The target was a ribonuclease R winged-helix domain-containing protein from Paraburkholderia, possibly a single domain of it: MKRDQDLLWGILAVLEASEKGDENDDSIAAALGKTHPDVSFEAIRHHLLLLDDRGLAVQHGAGNWRITDIGHNAVASNPAHVTHMHTRLNQ

The starting binder was an antibody Fv: VH: QVQLVQSGAEVKKPGASVKVSCKASGYTFTRYSIQWVRQAPGQGLEWMGEIFPEIDYAEYTENFKDRVTMTRDTSTSTVYMELSSLRSEDTAVYYCARPEREGGQVLPFAVWGQGTLVTVSS VL: DIQMTQSPSSLSASVGDRVTITCGASENIGDFLNWYQQKPGKAPKLLIYGADNLADGVPSRFSGSGSGTDFTLTISSLQPEDFATYYCQNGLLGYFTFGQGTKVEIK

A model of the two together, with the target as the first chain:
């Protein structure tokens, strides 16, 4: 499976928008279904592990994920990649 | 002490395959990816791909996807990189490496193996 | 793909000189820029991570700066053990990519 840059930014947007500070992987998949309707749950799981490898997200319990402080900084430094996603996710 | 120890140098003929091992110690093997980087004589560093031992998943760059296979053995904390259909331009030192994470800081290629020289000659 | 371009490709300097190496990224990578030192016959060694953080055991004469697309590695007073090749590397999303390297030689 190839890395999908748009999906990586989409996952970060979902995690950053979380009011609780973390999200269940089922909830992440449901939110991304609006913007990435053909992306499998397995692809989302793989991209979560790619984010973990960069220290941008971390698994917090079984199937729960949280954006890190480093992940917030990545988003803040790259608003064009993420601002579009936040608007779509809040619809 | 975190260590990555690689297998020894290899001499191969064009068309053969080579399998380089990278044995990890001093940490929980499945919690970190392992990267593979090569360096031809007098050349720079080229990232080849990575393996995620937890799920036995590997991803390769376009240049290598048709010829490289990365596998792991969790019982020995070892990853393997196999490169097939060797050519003379595959002569290089092959390194494994992993990231380090300390207190929320990311150290991307913090720990390197010693390198494995693979020489492909006719 | 994010391309990393270093300048210069090589330089000659004397012990005690201030040395500056630059690295440009083809896209905004924030501060996800790392620097490595490699001596002949040895594996690369991490010097700087996140643009400006010194790795453990790295002498304070090394410093990094920059963000976005333009980054600099500085050696404030070059020492004999600093003759090596230096690489920058993109650590943001996507594939890891390295600059082509900068060889620092004694004059």
């Amino acid at each position: 499976m190839k890395r999908d840059q748009d999906l990586l930014w989409g996952i970060l947007a979902v995690l950053e928008a979380s009011e609780k500070g973390d999200e269940n992987d089922d909830s992440i998949a449901a939110a991304l279904g609006k913007t990435h309707p053909d992306v499998s749950f397995e692809a989302i799981r793989h991209h979560l592990l790619l984010l973990d490898d960069r220290g941008l997200a971390v698994q917090h319990g079984a199937g729960n994920w949280r954006i890190t402080d480093i992940g917030h900084n990545a988003v803040a430094s790259n608003p064009a990649h993420v601002t579009h996603m936040h608007t779509r996710l809040n619809q | 002490q975190v260590q990555l120890v690689q297998s020894g140098a290899e001499v191969k003929k064009p068309g053969a395959s080579v399998k380089v091992s990278c044995k990890a110690s001093g940490y929980t093997f499945t919690r970190y990816s392992i990267q593979w980087v090569r360096q031809a004589p007098g050349q720079g560093l080229e990232w080849m791909g990575e393996i995620f031992p937890e799920i036995d998943y590997a991803e390769y760059t376009e240049n290598f996807k048709d010829r490289v296979t990365m596998t792991r053995d969790t019982s020995t904390s070892t990853v393997y990189m196999e490169l097939s259909s060797l050519r003379s331009e595959d002569t290089a030192v092959y390194y494994c490496a992993r990231p380090e994470r300390e207190g929320g800081q990311v150290l991307p290629f913090a720990v390197w193996g010693q390198g494995t020289l693979v020489t492909v000659s006719s | 793909d994010i391309q990393m371009t270093q300048s210069p490709s090589s330089l000659s300097a004397s012990v005690g000189d201030r040395v500056t190496i630059t690295c440009g990224a083809s896209e905004n990578i924030g501060d996800f820029l790392n620097w490595y030192q490699q001596k002949p016959g040895k594996a690369p060694k991490l010097l700087i991570y996140g643009a400006d953080n010194l790795a453990d055991g790295v002498p304070s004469r090394f410093s990094g700066s920059g963000s976005g697309t333009d980054f600099t590695l500085t050696i404030s007073s070059l020492q004999p053990e600093d003759f090596a090749t230096y690489y920058c590397q993109n650590g943001l999303l996507g594939y890891f990519t390295f600059g082509q390297g900068t060889k620092v030689e004694i004059k």

Binder residues carry H: or L: for the heavy or light chain and are numbered sequentially along each. Target residues have no prefix. All structures and binding outcomes here were computed, and none was measured experimentally.

The site was mostly helical. CDR-H2 lay against H46, L49 and L50 and reached the N-terminal M1, K2 and R3. H:S33 and H:R101 engaged the acidic pair D52 and D53, while the light chain covered R54 and a hydrophobic surface formed by L8, W9, L56, I70 and A74. Each round was compared with the best design so far, called the reference.

## Round 1: L:32 and L:92

The changes were F to Y at position L:32 and L to I at position L:92. L:F32 had rested against L56, I70 and A74, and the backbone of L:L92 had hydrogen-bonded to R54.

Predicted affinity fell steeply, and the starting design remained the reference. The variant could not be placed reliably, so its contacts offered no explanation. An added hydroxyl or a β-branched side chain might have fitted this surface poorly.

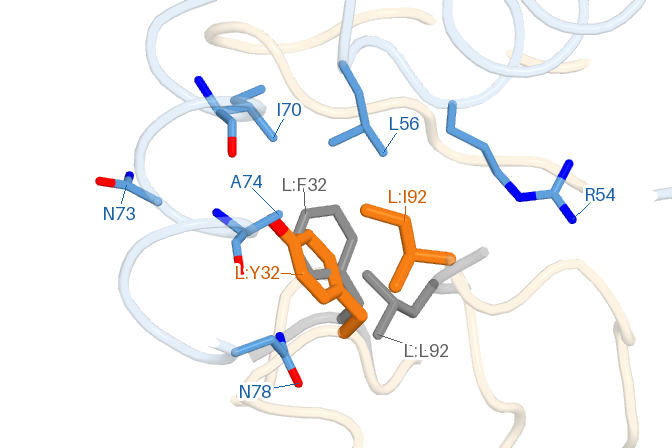
F to Y at L:32 and L to I at L:92, overlaid on the earlier pose near R54, L56, I70 and A74, with old side chains gray, new ones orange and target residues blue. Here and below, any dashes link polar atoms that lie close in one sampled model; the text follows the consensus of the predictions, so the two can differ.

## Round 2: H:57 and H:99

Y to I at position H:57 was paired with P to N at position H:99. The tyrosine had contacted M1 and H46 and hydrogen-bonded to the M1 backbone, while the proline only grazed D53.

The pair came out ahead in the prediction and became the reference. H:I57 kept both packing partners without the hydrogen bond, and H:N99 stayed at the edge of D53. H:E50 gained a salt bridge with R54, and L:L92 traded its bond to R54 for contact with A74. The benefit may have come from this resettling, but neither change was tested alone.

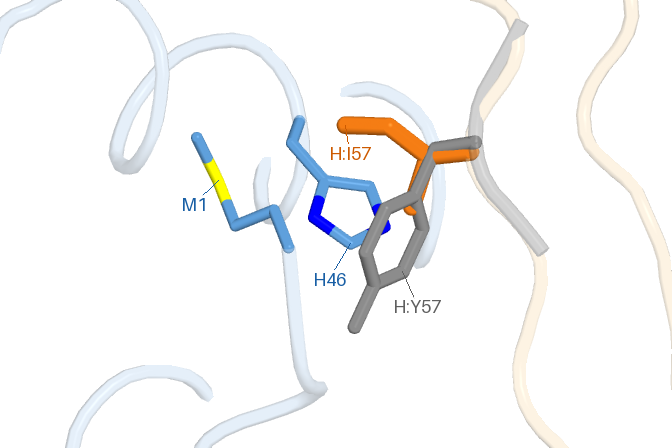
Y to I at H:57 beside M1 and H46, with the old binder overlaid on the new pose.

## Round 3: H:31, H:55, H:57 and L:30

This round combined R to Y at position H:31, I to L at position H:55, I to K at position H:57 and G to S at position L:30. H:I55 had touched H46 and L49, and H:I57 had touched M1 and H46. H:R31 and L:G30 had only brushed D52 and S77, respectively.

The variant was predicted to bind more weakly and was dropped. H:L55 added contact with R45, H:K57 turned to a salt bridge with E42, L:S30 hydrogen-bonded to S77, and H:Y31 made no lasting contact. However, the H:R101 salt bridge with D53, the H:E59 bond to the R3 backbone and the L:L92 contact with A74 disappeared. Peripheral gains perhaps failed to repay these losses.

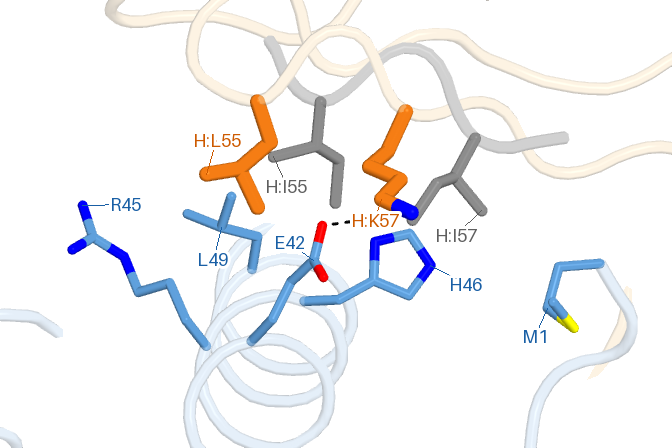
I to L at H:55 and I to K at H:57, with M1, E42, R45, H46 and L49.

## Round 4: H:32 and L:94

Next came Y to H at position H:32, where the ring had skimmed D53, and G to T at position L:94, where the backbone had hydrogen-bonded to R3 and R54.

Predicted affinity was essentially unchanged, and the reference stood. H:H32 remained marginal, while L:T94 lay against R3 and Q5 and hydrogen-bonded to Q5. There was evidently room for a side chain, but the glycine's backbone bonds and the H:R101 salt bridge with D53 were lost, possibly cancelling any gain.

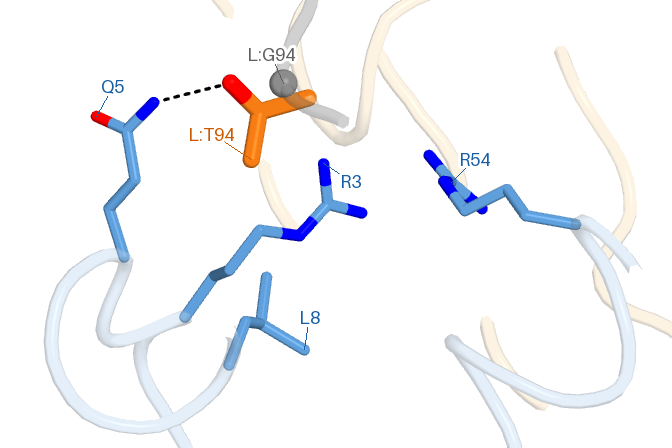
G to T at L:94, with R3, Q5, L8 and R54.

## Round 5: H:59

The sole change was E to R at position H:59. The glutamate had lain along R3 and hydrogen-bonded to its backbone.

The predicted effect was strongly negative, and the change was discarded. No trustworthy pose emerged. Reversing the charge near K2, R3 and R54 plausibly introduced repulsion, and arginine could not accept the hydrogen bond as glutamate had.

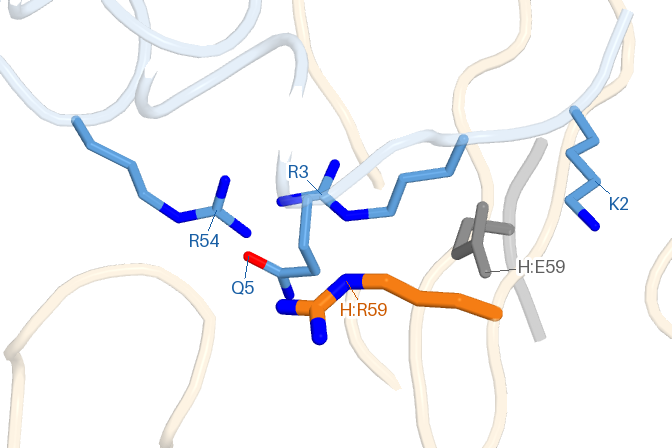
E to R at H:59, with K2, R3, Q5 and R54.

## Round 6: L:94

G to I at position L:94 was tried alone, again replacing the glycine whose backbone bonded to R3 and R54.

Predicted affinity rose, making this the reference. L:I94 preserved those bonds and packed against R3, Q5 and L8, and the L:L93 backbone gained a bond to R54. A larger nonpolar side chain probably filled space that glycine left empty, outweighing lost interactions at H:E59, H:R101 and L:L92.

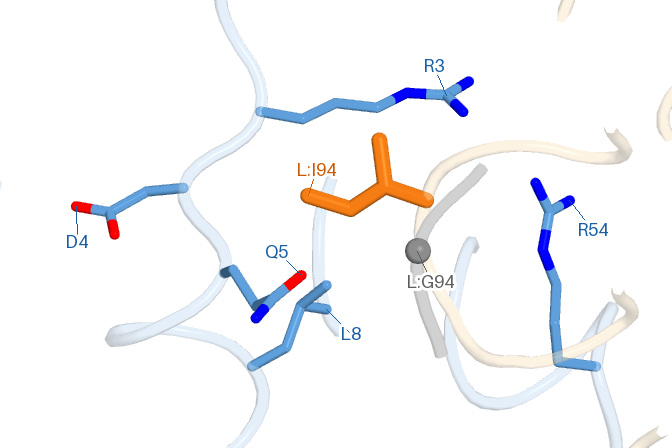
G to I at L:94, with R3, D4, Q5, L8 and R54.

## Round 7: L:32

F to Y at position L:32 returned on its own. The phenylalanine still sat against L56, I70 and A74.

This variant came out far behind in the prediction and was not kept. The tyrosine hydrogen-bonded to the backbone of I70 and A74 but no longer packed against L56, and H:R101 lost its packing with D52. The hydroxyl likely displaced the ring from a snug hydrophobic seat. This change alone could also have accounted for round 1.

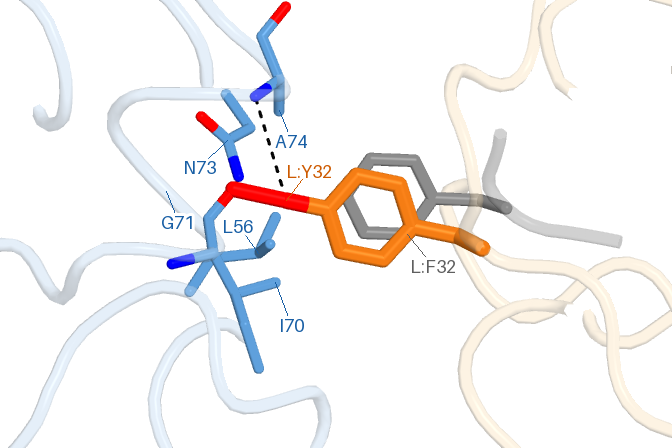
F to Y at L:32, with L56, I70, G71, N73 and A74.

## Round 8: H:52

F to Y at position H:52 altered a ring that contacted H46, L49 and L50.

The design was predicted to bind more weakly, so phenylalanine stayed. H:Y52 hydrogen-bonded to R54 but kept only L50 of its former partners, and H:E54 lost a salt bridge with R45. Accommodating a hydroxyl on the rigid ring may have pulled the loop from its preferred position.

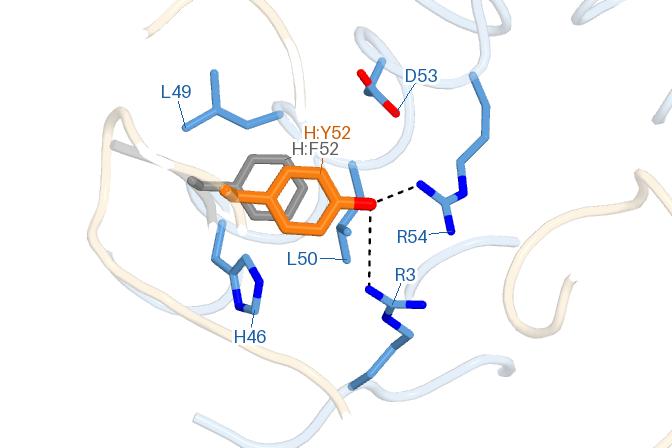
F to Y at H:52, with R3, H46, L49, L50, D53 and R54.

## Round 9: H:33

S to A at position H:33 removed the hydroxyl from a residue that hydrogen-bonded to D53.

The predicted effect was positive, and alanine entered the reference. H:A33 bonded to D53 through its backbone, and H:E54 gained contact with L49. With the main chain serving the aspartate, the hydroxyl was apparently dispensable, and removing it may have lowered the cost of shedding water.

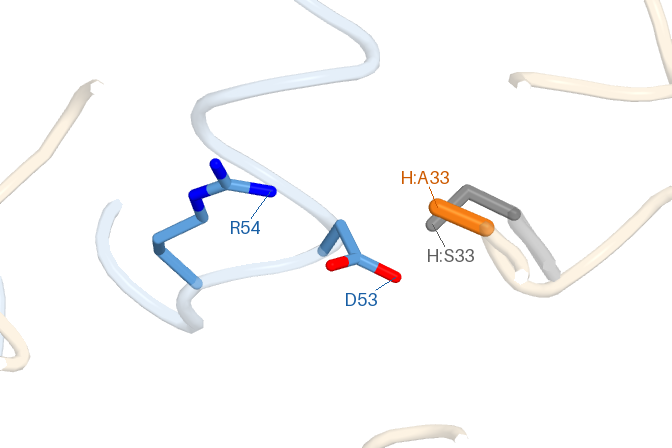
S to A at H:33, with D53 and R54.

## Round 10: H:52 and L:94

F to G at position H:52 came with I to N at position L:94. H:F52 had covered L49 and L50. L:I94 had packed against R3, Q5 and L8, with backbone bonds to R3 and R54.

The prediction came out about level, leaving the reference in place. H:G52 hardly reached H46 and L50, but H:P53 now met L49 and H:I55 met E42. L:N94 kept contact with Q5 and L8 and hydrogen-bonded to Q5, while H:E50 and H:E59 let go of R3. Repacking of CDR-H2 may have compensated for the missing ring, though the two effects could not be separated.

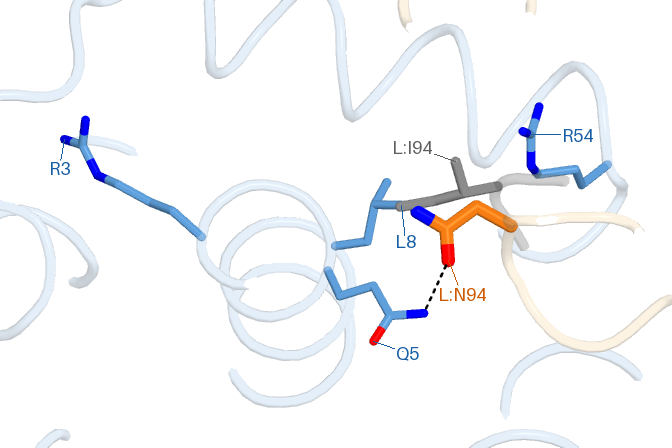
I to N at L:94, with R3, Q5, L8 and R54.

## Round 11: H:32 and H:55

Y to H at position H:32 was now joined by I to T at position H:55. The tyrosine had been at the fringe of D53, and the isoleucine had contacted H46 and L49.

Predicted affinity rose, and both were carried forward. H:H32 hydrogen-bonded to D53, while H:T55 both touched and hydrogen-bonded to H46. L:F32 added N73 and L:L92 added W9. H:E50 lost its salt bridge with R3 but also moved away from the like-charged D53. Threonine plausibly suited the polar imidazole of H46, but the histidine, which had made no such bond in round 4, may have contributed too.

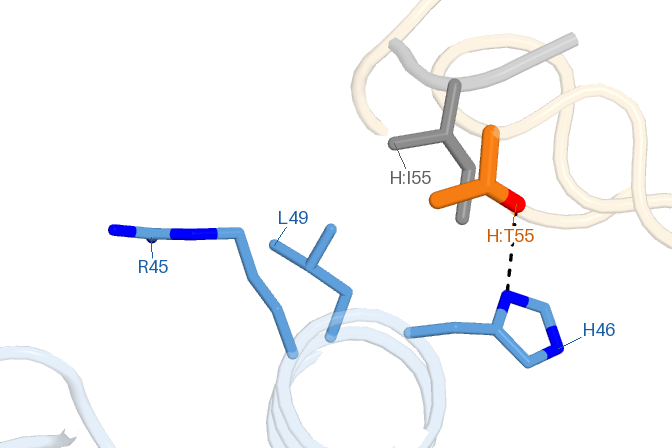
I to T at H:55, with R45, H46 and L49.

## Round 12: H:54 and L:52

The changes were E to Q at position H:54, which had only glancing contact with L49, and D to S at position L:52, which had no consistent target partner.

The predicted effect was neutral, and neither was kept. H:Q54 settled against L49, while L:S52 stayed clear of the target. An uncharged amide may sit more easily beside leucine, but no net benefit appeared.

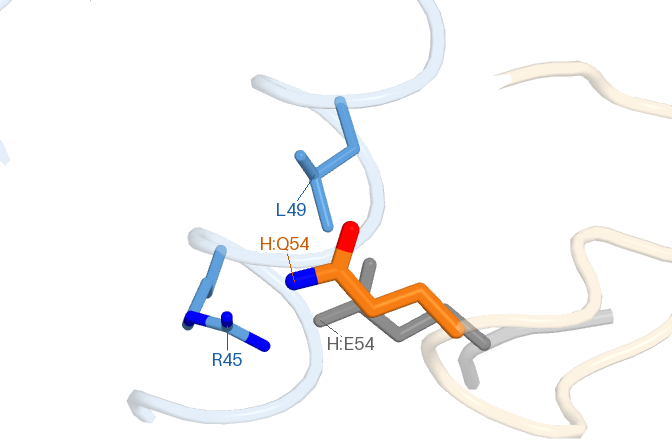
E to Q at H:54, with R45 and L49.

## Round 13: H:101 and L:92

R to K at position H:101 was combined with L to E at position L:92. The arginine had held D52 by a salt bridge and a bond to its backbone, and the leucine had lain against W9 and A74.

The variant was predicted to bind much more weakly and was set aside. The pose shifted, although H:K101 retained both interactions with D52 and added contact with D53. L:E92 hydrogen-bonded to Q5 and H81 in place of the leucine's packing, L:F32 lost L56, and H:H32 lost its bond to D53. Putting a carboxylate on the hydrophobic surface seemed the likelier cause, although it was not isolated.

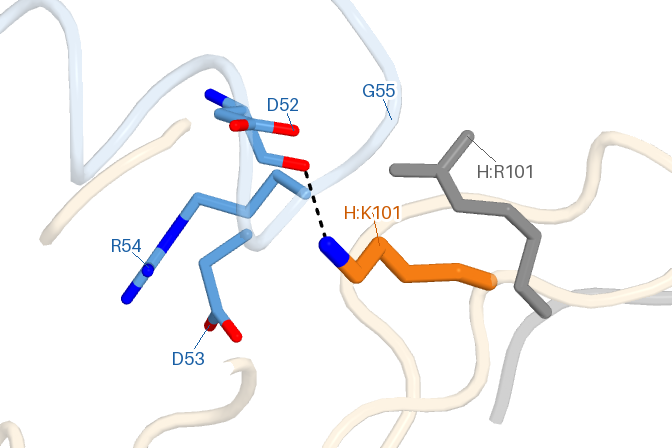
R to K at H:101 beside D52, D53, R54 and G55, with the old binder overlaid on the new pose.

## Round 14: H:99 and L:93

This round made N to L at position H:99 and L to F at position L:93. By now the asparagine hydrogen-bonded to both the side chain and backbone of D53. The leucine contacted L8 and W9, with a backbone bond to R54.

Predicted affinity fell sharply, and the reference held. L:F93 kept its contacts and reached further, to L12, L51 and L56, but the pose moved. H:L99 lay against R54 without bonding to D53, and H:R101 released D52. The extra packing apparently could not replace those polar anchors, and the larger ring may itself have forced the shift.

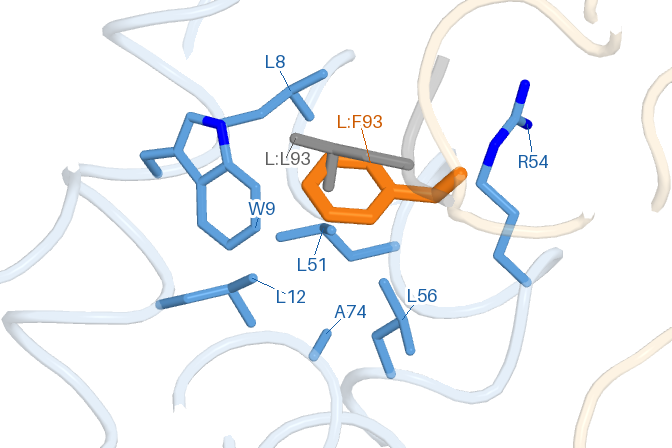
L to F at L:93, with L8, W9, L12, L51, R54, L56 and A74.

## Round 15: H:31, H:52, H:54 and L:55

The changes were R to D at position H:31, F to L at position H:52, E to Q at position H:54 and A to V at position L:55. H:F52 had contacted L49 and L50. H:R31 and H:E54 had only grazed D53 and L49, respectively, and L:A55 had no stable contact.

Together they came out ahead in the prediction and formed the new reference. H:L52 spanned H46, L49 and L50, and H:Q54 rested on L49, while H:D31 stayed marginal and L:V55 stayed off the target. H:E59 gained contact with L50 and L:Y95 a hydrogen bond to D4, though H:H32 lost its bond to D53. Leucine may have fitted the helix better than the ring, but the credit could not be assigned to any one change.

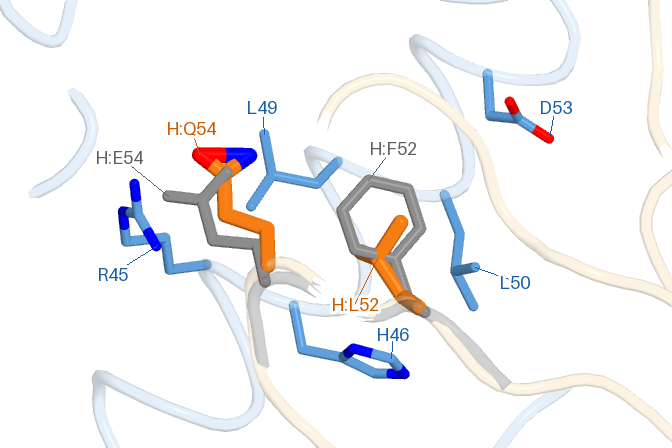
F to L at H:52 and E to Q at H:54, with R45, H46, L49, L50 and D53.

## Round 16: H:52

L to K at position H:52 replaced the leucine lying across H46, L49 and L50.

Predicted affinity held roughly steady, and leucine was retained. H:K52 kept L49 and formed a salt bridge with D53, but gave up H46 and L50, and H:N99 lost a hydrogen bond to D53. The new charge pair probably just offset those losses.

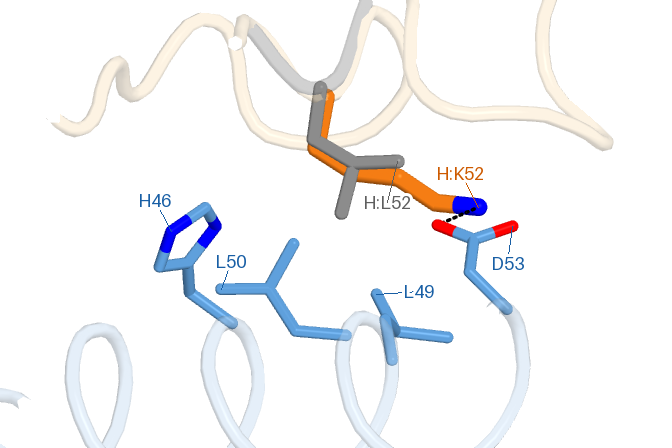
L to K at H:52, with H46, L49, L50 and D53.

## The final design

The best design overall came from round 15: VH: QVQLVQSGAEVKKPGASVKVSCKASGYTFTDHAIQWVRQAPGQGLEWMGEILPQTDIAEYTENFKDRVTMTRDTSTSTVYMELSSLRSEDTAVYYCARNEREGGQVLPFAVWGQGTLVTVSS VL: DIQMTQSPSSLSASVGDRVTITCGASENIGDFLNWYQQKPGKAPKLLIYGADNLVDGVPSRFSGSGSGTDFTLTISSLQPEDFATYYCQNGLLIYFTFGQGTKVEIK

It carried H:D31, H:H32, H:A33, H:L52, H:Q54, H:T55, H:I57, H:N99, L:V55 and L:I94. It was predicted to bind far more tightly than the start, with a confidently modelled interface.

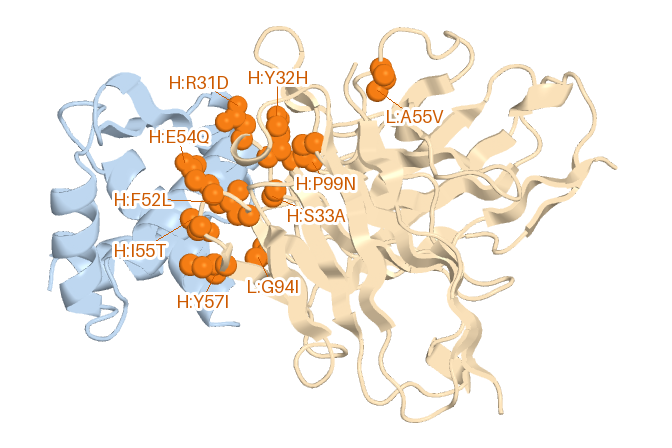
The final complex, with the target pale blue, the binder pale orange and side chains that differ from the start as orange spheres.

## What this target wants

On the light chain, the predictions favored nonpolar side chains of the right size. These were phenylalanine at L:32 against L56, I70 and A74, leucines at L:92 and L:93 around W9, and isoleucine at L:94 against Q5 and L8. Threonine and asparagine at L:94 appeared tolerable in combination with other changes.

At D52 and D53, they favored hydrogen-bond donors and a positive charge, supplied by the backbone of a small H:A33, by H:N99 and by H:R101. R54 was held by a salt bridge from H:E50, the L:L93 backbone and packing from H:V106 and L:F96. Along H46, L49 and L50, the preferred combination was H:L52, H:Q54, H:T55 and H:I57, with H:E59 hydrogen-bonding to H46 and H47. H:52 was fairly permissive, accepting lysine and, alongside another change, glycine.

The predictions argued most clearly against tyrosine at L:32 and arginine at H:59, and less strongly against tyrosine at H:52. Glutamate at L:92, leucine at H:99 and phenylalanine at L:93 were suspect, though each was tried only with a second change. New hydrogen bonds or extra bulk were generally disfavored when they came at the expense of the light chain's hydrophobic fit or the polar hold on D52 and D53.